User: An asparagine sits where a strand gives way to a glycine-rich loop, in a site on dihydrodipicolinate reductase from Nitratireductor sp. I have that target and a 67-residue minibinder.

Target sequence: MWIIRVLTFWLLGTSSLMAAALSEPEMRTVLSGNSIISPDFGCVYYDPSGKSVSVIRSGEKFDGRWIIKDGLYYSNGQCGLTGCTLDGEWPSFTFNRTDGGYTQPVIVIKGNYCEKDGIVS

Starting binder: SREKEIAELKEDLGNTAKMVAYFKRMYRETKANGGGAKAEKDLKFYKRMIILISEFYILLEQLLAAV

Here is the predicted structure of the unmutated complex.
């Protein structure tokens, strides 16, 4: 009984934050099978298999990996092994690395936008 | 399977190495040709990417060795 009340109080206290971080399933719904546009990097497509395709401003393409674990996003990008939360609401989100050293606004687009025309405009 | 896991890790190593090489090249070119605030911002970004991606590469090597 007291453990349930303590957990409920703790959760209620954290829910008052301005920028609500997406839960793991919400983040997976937003990213899996979709693309992001990032001003610092370009375009990234998130294949549901956990593979990714990055197309940077120069047109160079890189294959990579992405993982969501315990509510944090990891990749071979700037989130790296430190991990990021994803905050915001469709289609405008922000990656925030948990160390406070990286913040990246992104726009999410359904499907593999990165390998269509006009990927980095 | 173990064979599939090894193949995927080797592919990941190759792809990660390409990213490191790209950012190292961009660093060299920007340092050689650049000046001013934009170039300094770009150099900091490239250096950060090189460090982070190299750490990821090392992790992939450790995972492959453990398979």
């Amino acid at each position: 009984m007291w453990i349930i009340r303590v957990l409920t109080f703790w959760l209620l206290g954290t829910s008052s934050l301005m920028a609500a971080a997406l839960s793991e399933p919400e983040m997976r719904t937003v990213l899996s099978g979709n693309s992001i546009i990032s001003p610092d990097f370009g375009c990234v497509y998130y294949d549901p298999s956990g593979k990714s395709v990055s197309v940077i401003r120069s047109g160079e393409k890189f294959d990579g990996r992405w993982i969501i674990k315990d509510g944090l996003y990891y990749s071979n990008g700037q989130c790296g092994l430190t991990g990021c939360t994803l905050d915001g609401e469709w289609p405008s989100f922000t990656f925030n690395r948990t160390d406070g050293g990286y913040t990246q606004p992104v726009i999410v687009i359904k499907g593999n936008y990165c390998e269509k025309d006009g990927i980095v405009s | 399977s173990r064979e599939k896991e090894i193949a995927e890790l080797k592919e990941d190593l190759g792809n990660t190495a390409k990213m490191v090489a790209y950012f190292k090249r961009m660093y060299r070119e920007t340092k050689a040709n650049g000046g001013g605030a934009k170039a300094e911002k770009d150099l900091k970004f490239y250096k950060r990417m090189i460090i982070l991606i190299s750490e990821f590469y090392i992790l992939l090597e450790q995972l492959l060795a453990a398979v």

How should I read your answers about mutating the binder?

Model: All structures and outcomes here are computed, and none is measured. Each step is compared with the running best, initially the starting binder.

User: Does M19R+Y22F, in the first helix, retain, exceed or fall short of the starting binder's binding?

Model: It is predicted to fall short. Neither version settles into a reliable position on the target, so contacts cannot explain the difference.

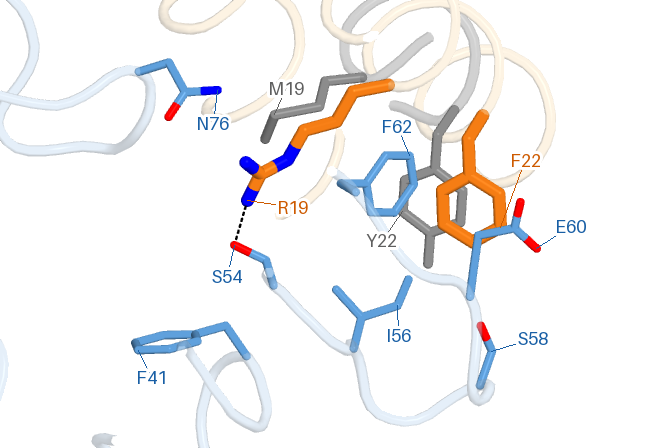
M19R+Y22F near target I56, E60, F62 and N76, with old side chains gray, new ones orange and target residues blue. In every panel, a dashed line is a polar contact in that particular model; the discussion ignores those that don't recur across predictions.

User: If I53A+L59F, in the second helix, were built, would it beat the running best?

Model: Most likely yes, by a large predicted margin. A defined complex appears, with binder F59 against target L81 and A53 just grazing target N76. The ring may supply hydrophobic contact while alanine makes room, but neither is tested alone. This becomes the running best.

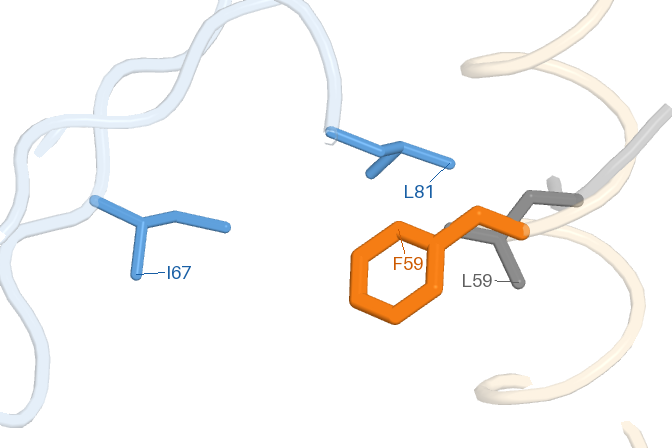
L59F with target I67 and L81.

User: Would you expect E11K to destabilise the complex?

Model: Yes, it is likely destabilised severely. Binder E11, in the first helix, forms a salt bridge with target K51, whereas K11 finds no lasting partner. Binder T16 also loses its hydrogen bond to target N76. The reversal probably turns attraction into repulsion.

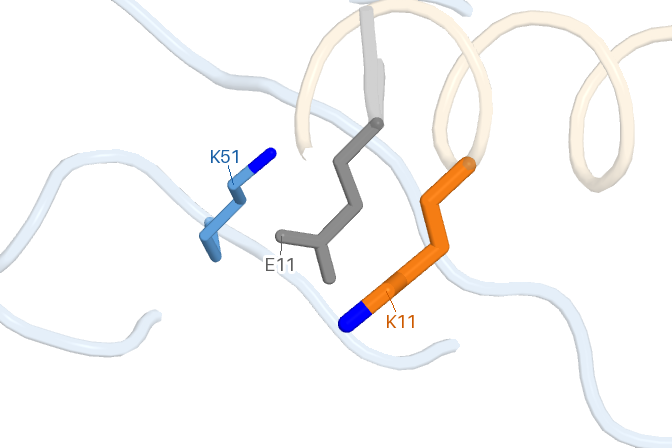
E11K with target K51.

User: Is E8Y+F56L favourable or unfavourable for binding?

Model: Strongly unfavourable in the prediction. The binder no longer docks reliably. Its E8 only brushes target R65, but its F56, in the second helix, lies against target R65, S75, N76 and L81. Losing that ring is the likelier cause, though the pair leaves this open.

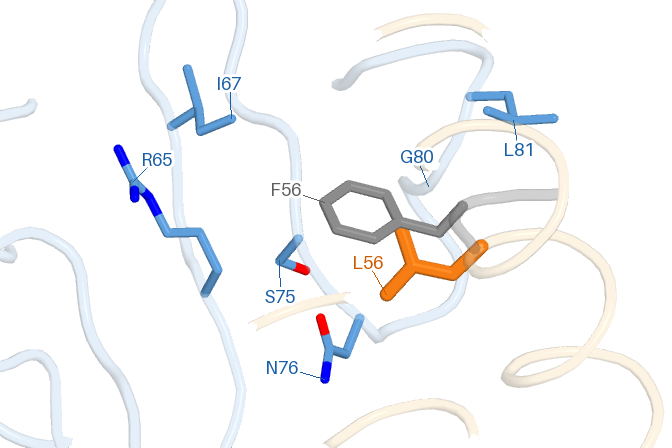
F56L with target R65, S75, N76 and L81.

User: Does Y22V retain, exceed or fall short of the running best's binding?

Model: It is predicted to fall short. Binder Y22 covers target I56, E60 and F62 and hydrogen-bonds to S58. Valine keeps only E60 and F62, and seems too short to span this patch. Binder M26 picks up target I56 and binder R25 pairs with target E60, without making up the loss.

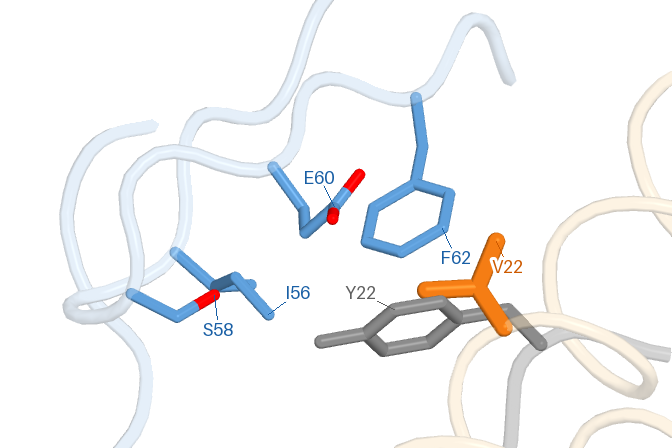
Y22V with target I56, S58, E60 and F62.

User: Would M19K+Y22F beat the running best?

Model: Probably not; its predicted binding is weaker. Binder K19 stays against target F62 but trades methionine's packing with N76 for a backbone hydrogen bond. Binder F22 keeps the ring contacts but lacks the hydroxyl that bonds to target S58. Either change could be responsible.

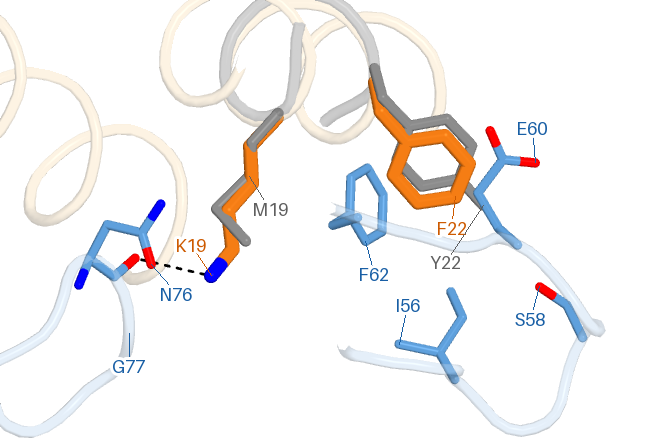
M19K+Y22F with target S58, F62 and N76.

User: Should M49Q destabilise the complex?

Model: No, the complex is likely stabilised. Binder M49, in the second helix, rests against target G77 and Q78. Glutamine instead hydrogen-bonds to the G77 backbone and touches target F41, while binder E55 gains a bond to the target L81 backbone. An amide plausibly suits the loop's exposed backbone. M49Q joins the running best.

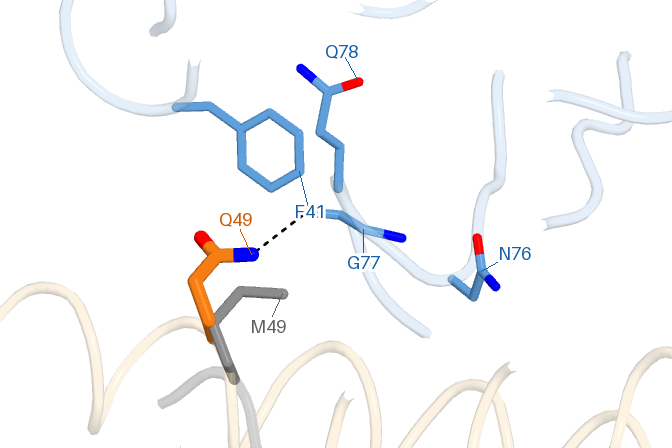
M49Q with target F41, G77 and Q78.

User: Is F56S favourable or unfavourable?

Model: It is predicted to be very unfavourable. Serine hydrogen-bonds to the backbone of target S75, G77 and Q78, but gives up the ring's packing with R65, Y74 and S75. Binder Q49 and E55 lose their backbone bonds too. Small polar contacts apparently cannot replace a broad aromatic face.

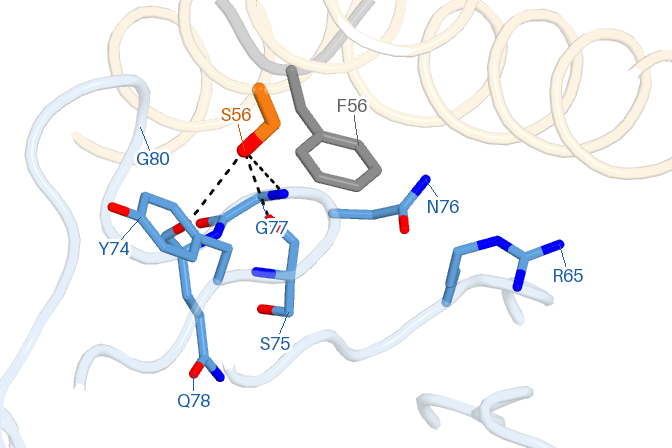
F56S with target R65, Y74, S75, G77 and Q78.

User: Does T16E+F56K retain, exceed or fall short of the running best?

Model: It falls short in the prediction. Binder E16 still hydrogen-bonds to target N76, while K56 swaps the ring's contacts for target G80 and a bond to the S75 backbone. The binder shifts, gaining first-helix contacts with target R65 and D63 but losing the backbone bonds from its Q49 and E55. The missing ring may again matter.

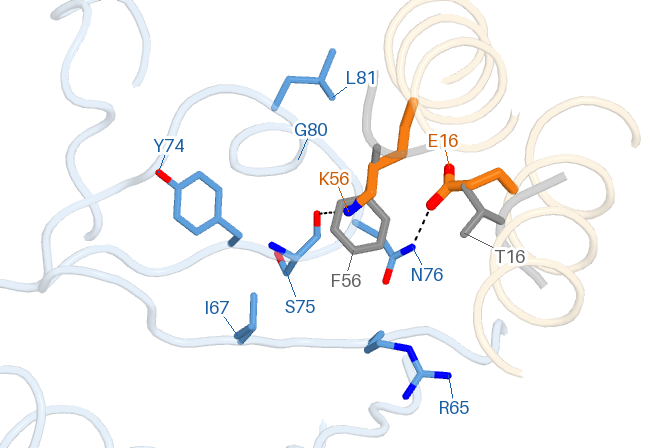
T16E+F56K with target R65, Y74, S75, N76 and G80.

User: If N15D+Y22W were built, would it beat the running best?

Model: Most likely yes, going by the model. Binder D15 adds a salt bridge to target K51, though it stays against the similarly charged target D63. Binder W22 covers target I56, E60 and F62 without the S58 bond, and binder F23 now reaches F62 too. The added charge, the larger ring or both may help. Both are carried forward.

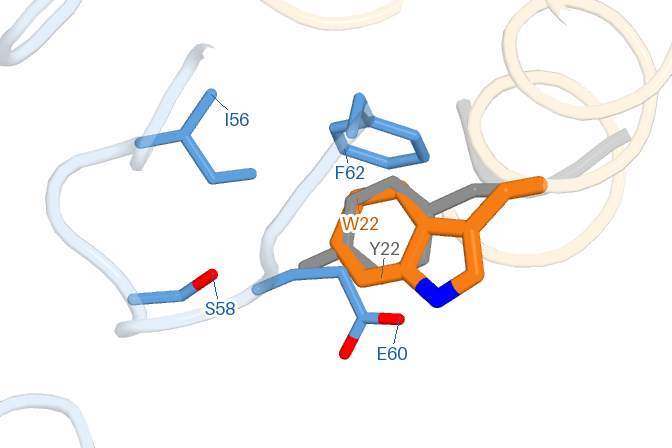
Y22W with target I56, S58, E60 and F62.

User: Would you expect I58V to destabilise the complex?

Model: No, stability likely stays about the same. Binder I58, in the second helix, leans against target L81, which the shorter valine hardly reaches. That contact seems to contribute little. The running best keeps isoleucine.

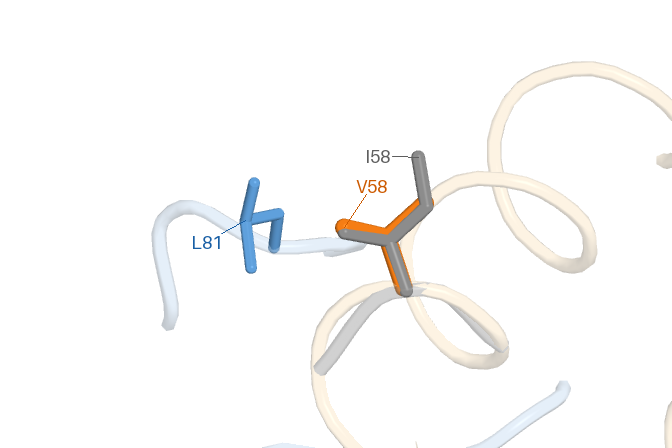
I58V with target L81.

User: Is D12S+F56L favourable or unfavourable?

Model: Highly unfavourable as modelled, with no dependable docking left. Binder D12 otherwise forms salt bridges with target K51 and R65, and binder F56 contacts target R65, I67, Y74, S75 and N76. Both variants containing F56L lose their docking, but each carries another mutation.

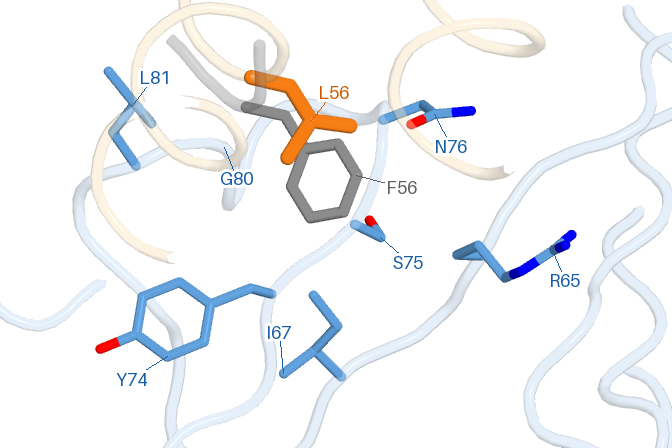
F56L with target R65, I67, Y74, S75 and N76.

User: Does F45W+A53L retain, exceed or fall short of the running best?

Model: It is predicted to fall far short. In the second helix, binder W45 leaves target F41 for I56 and R57. Binder L53 presses against target N76, which loses its packing with binder T16 and M19. Extra bulk at either position may disturb how the helices sit.

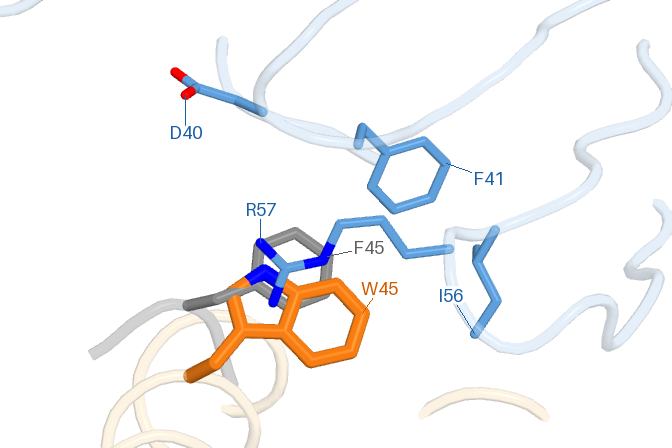
F45W with target F41, I56 and R57.

User: Would M19I+W22Y beat the running best?

Model: Probably not; weaker binding is expected. Binder I19 keeps methionine's partners, target F62 and N76. However, binder Y22 misses target E60, and binder F23 loses target I56 and F62. The smaller ring or the branched isoleucine may loosen this hydrophobic cluster.

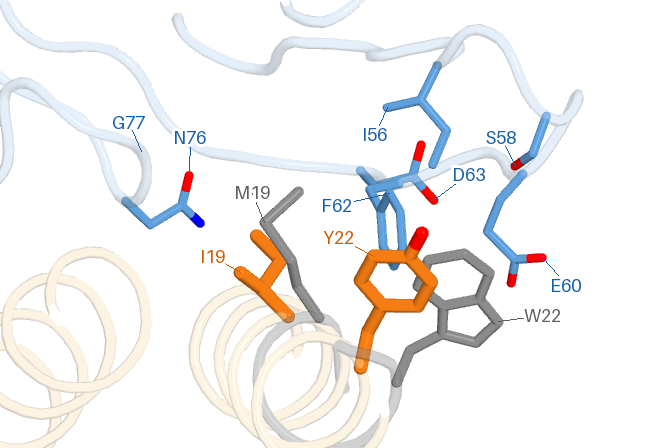
M19I+W22Y with target I56, E60, F62 and N76.

User: Should D15N+L52Q destabilise the complex?

Model: No, predicted stability is about level. Binder N15 gives up the salt bridge to target K51 but also the repulsion from D63. In the second helix, binder Q52 leaves target Y102 and hydrogen-bonds to R97 and the backbone of G77 and C79. Gains and losses may cancel, and neither mutation is kept.

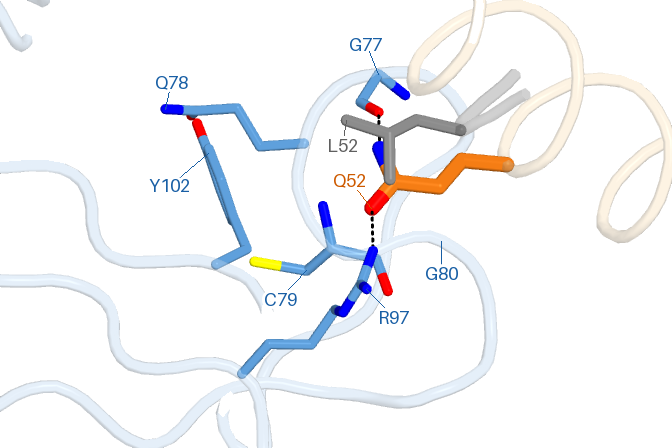
L52Q with target G77, C79, R97 and Y102.

User: Is M19N+F45A favourable or unfavourable?

Model: Unfavourable, the prediction says. Binder N19 still touches target F62 and hydrogen-bonds to N76 and the D63 backbone. Binder A45 loses target F41 and finds no replacement. The new bonds seem not to repay the lost hydrophobic surface.

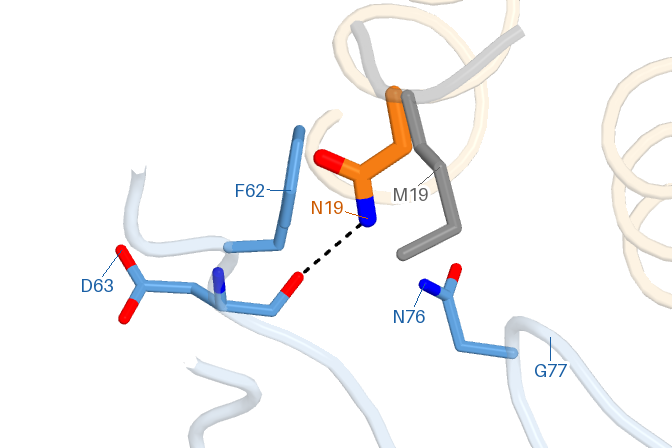
M19N with target F62, D63 and N76.

User: Does K41H+Q49V retain, exceed or fall short of the running best?

Model: It falls far short as modelled. Binder H41, in the second helix, removes a positive charge near target R57 and just skims D40. Binder V49 touches target Q78 but loses F41 and the G77 backbone bond. Given the gain from M49Q alone, losing glutamine is the likelier cause.

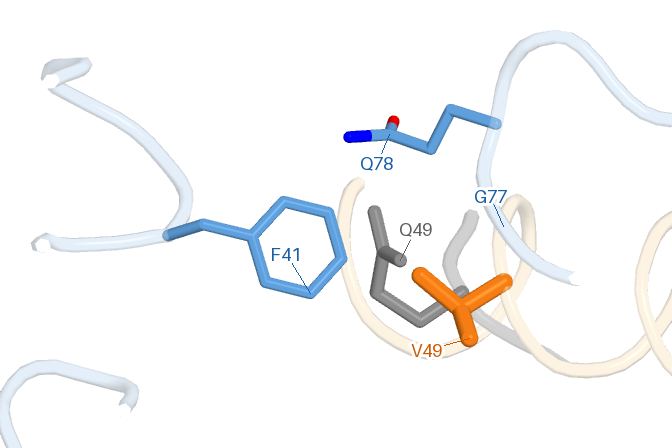
Q49V with target F41, G77 and Q78.

User: Would F56Y+F59I beat the running best?

Model: Probably not; they are predicted to be even. Binder Y56 keeps target I67, Y74, S75 and N76, losing only R65. Binder I59 keeps target Y74 and L81 but loses I67. The salt bridges from binder D12 and D15 vanish, while binder E8 gains one with target R65. Retaining a ring at 56 probably preserves the fit. The running best stands.

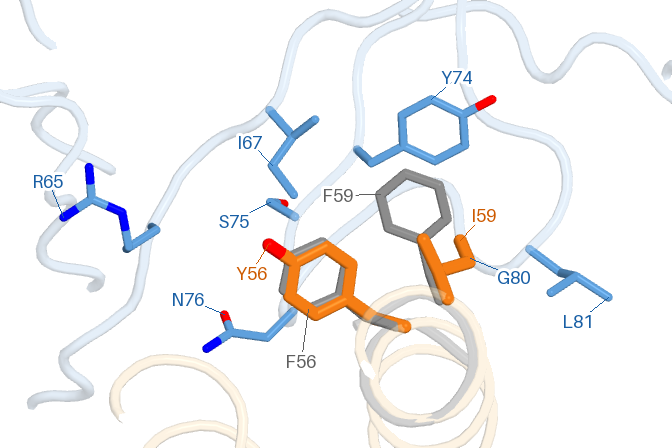
F56Y+F59I with target R65, I67, Y74 and L81.

User: Would you expect F23S+E55R to destabilise the complex?

Model: Yes, it is likely destabilised. Binder S23 lets go of target I56 and F62. Binder E55 forms a salt bridge with target R97 and a bond to the L81 backbone, whereas R55 only grazes L81. Lost packing and reversed charge could both contribute.

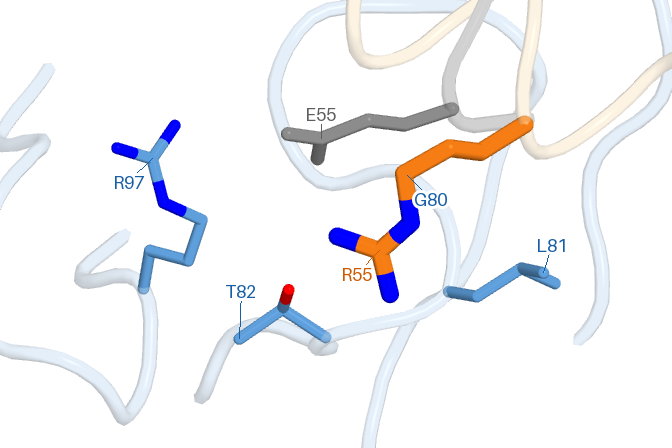
F23S+E55R's second mutation, E55R, with target G80, L81 and R97.

User: Which design comes out best overall?

Model: The one carrying N15D+Y22W+M49Q+I53A+L59F. It has a confidently modelled interface and is predicted to bind far better than the start.

Final binder: SREKEIAELKEDLGDTAKMVAWFKRMYRETKANGGGAKAEKDLKFYKRQIILASEFYIFLEQLLAAV

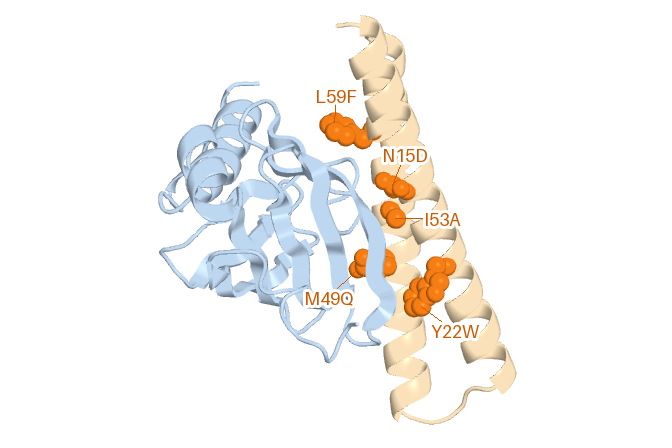
The whole final complex, with the target pale blue, the binder pale orange and side chains that differ from the start as orange spheres.

User: What does this target want from a binder?

Model: The predictions favour an aromatic ring at binder position 56, against target I67, Y74, S75 and N76, with a sizeable hydrophobic residue at 59 beside target L81. They also favour a large ring at binder 22, flanked by M19 and F23, over the target's I56 and F62 patch.

Among polar contacts, they favour glutamate at binder 11 for target K51 and glutamine at binder 49 for the target G77 backbone. Binder D12 and E55, facing target R65 and R97, and binder F45, against target F41, look worth keeping, though they change only in pairs. Binder positions 15, 52 and 58 appear more tolerant.

The predictions argue against lysine at binder 11, valine at 22 and a non-aromatic residue at 56, and more tentatively against added bulk at 45 and 53. Extra hydrogen bonds do not appear to make up for lost aromatic packing.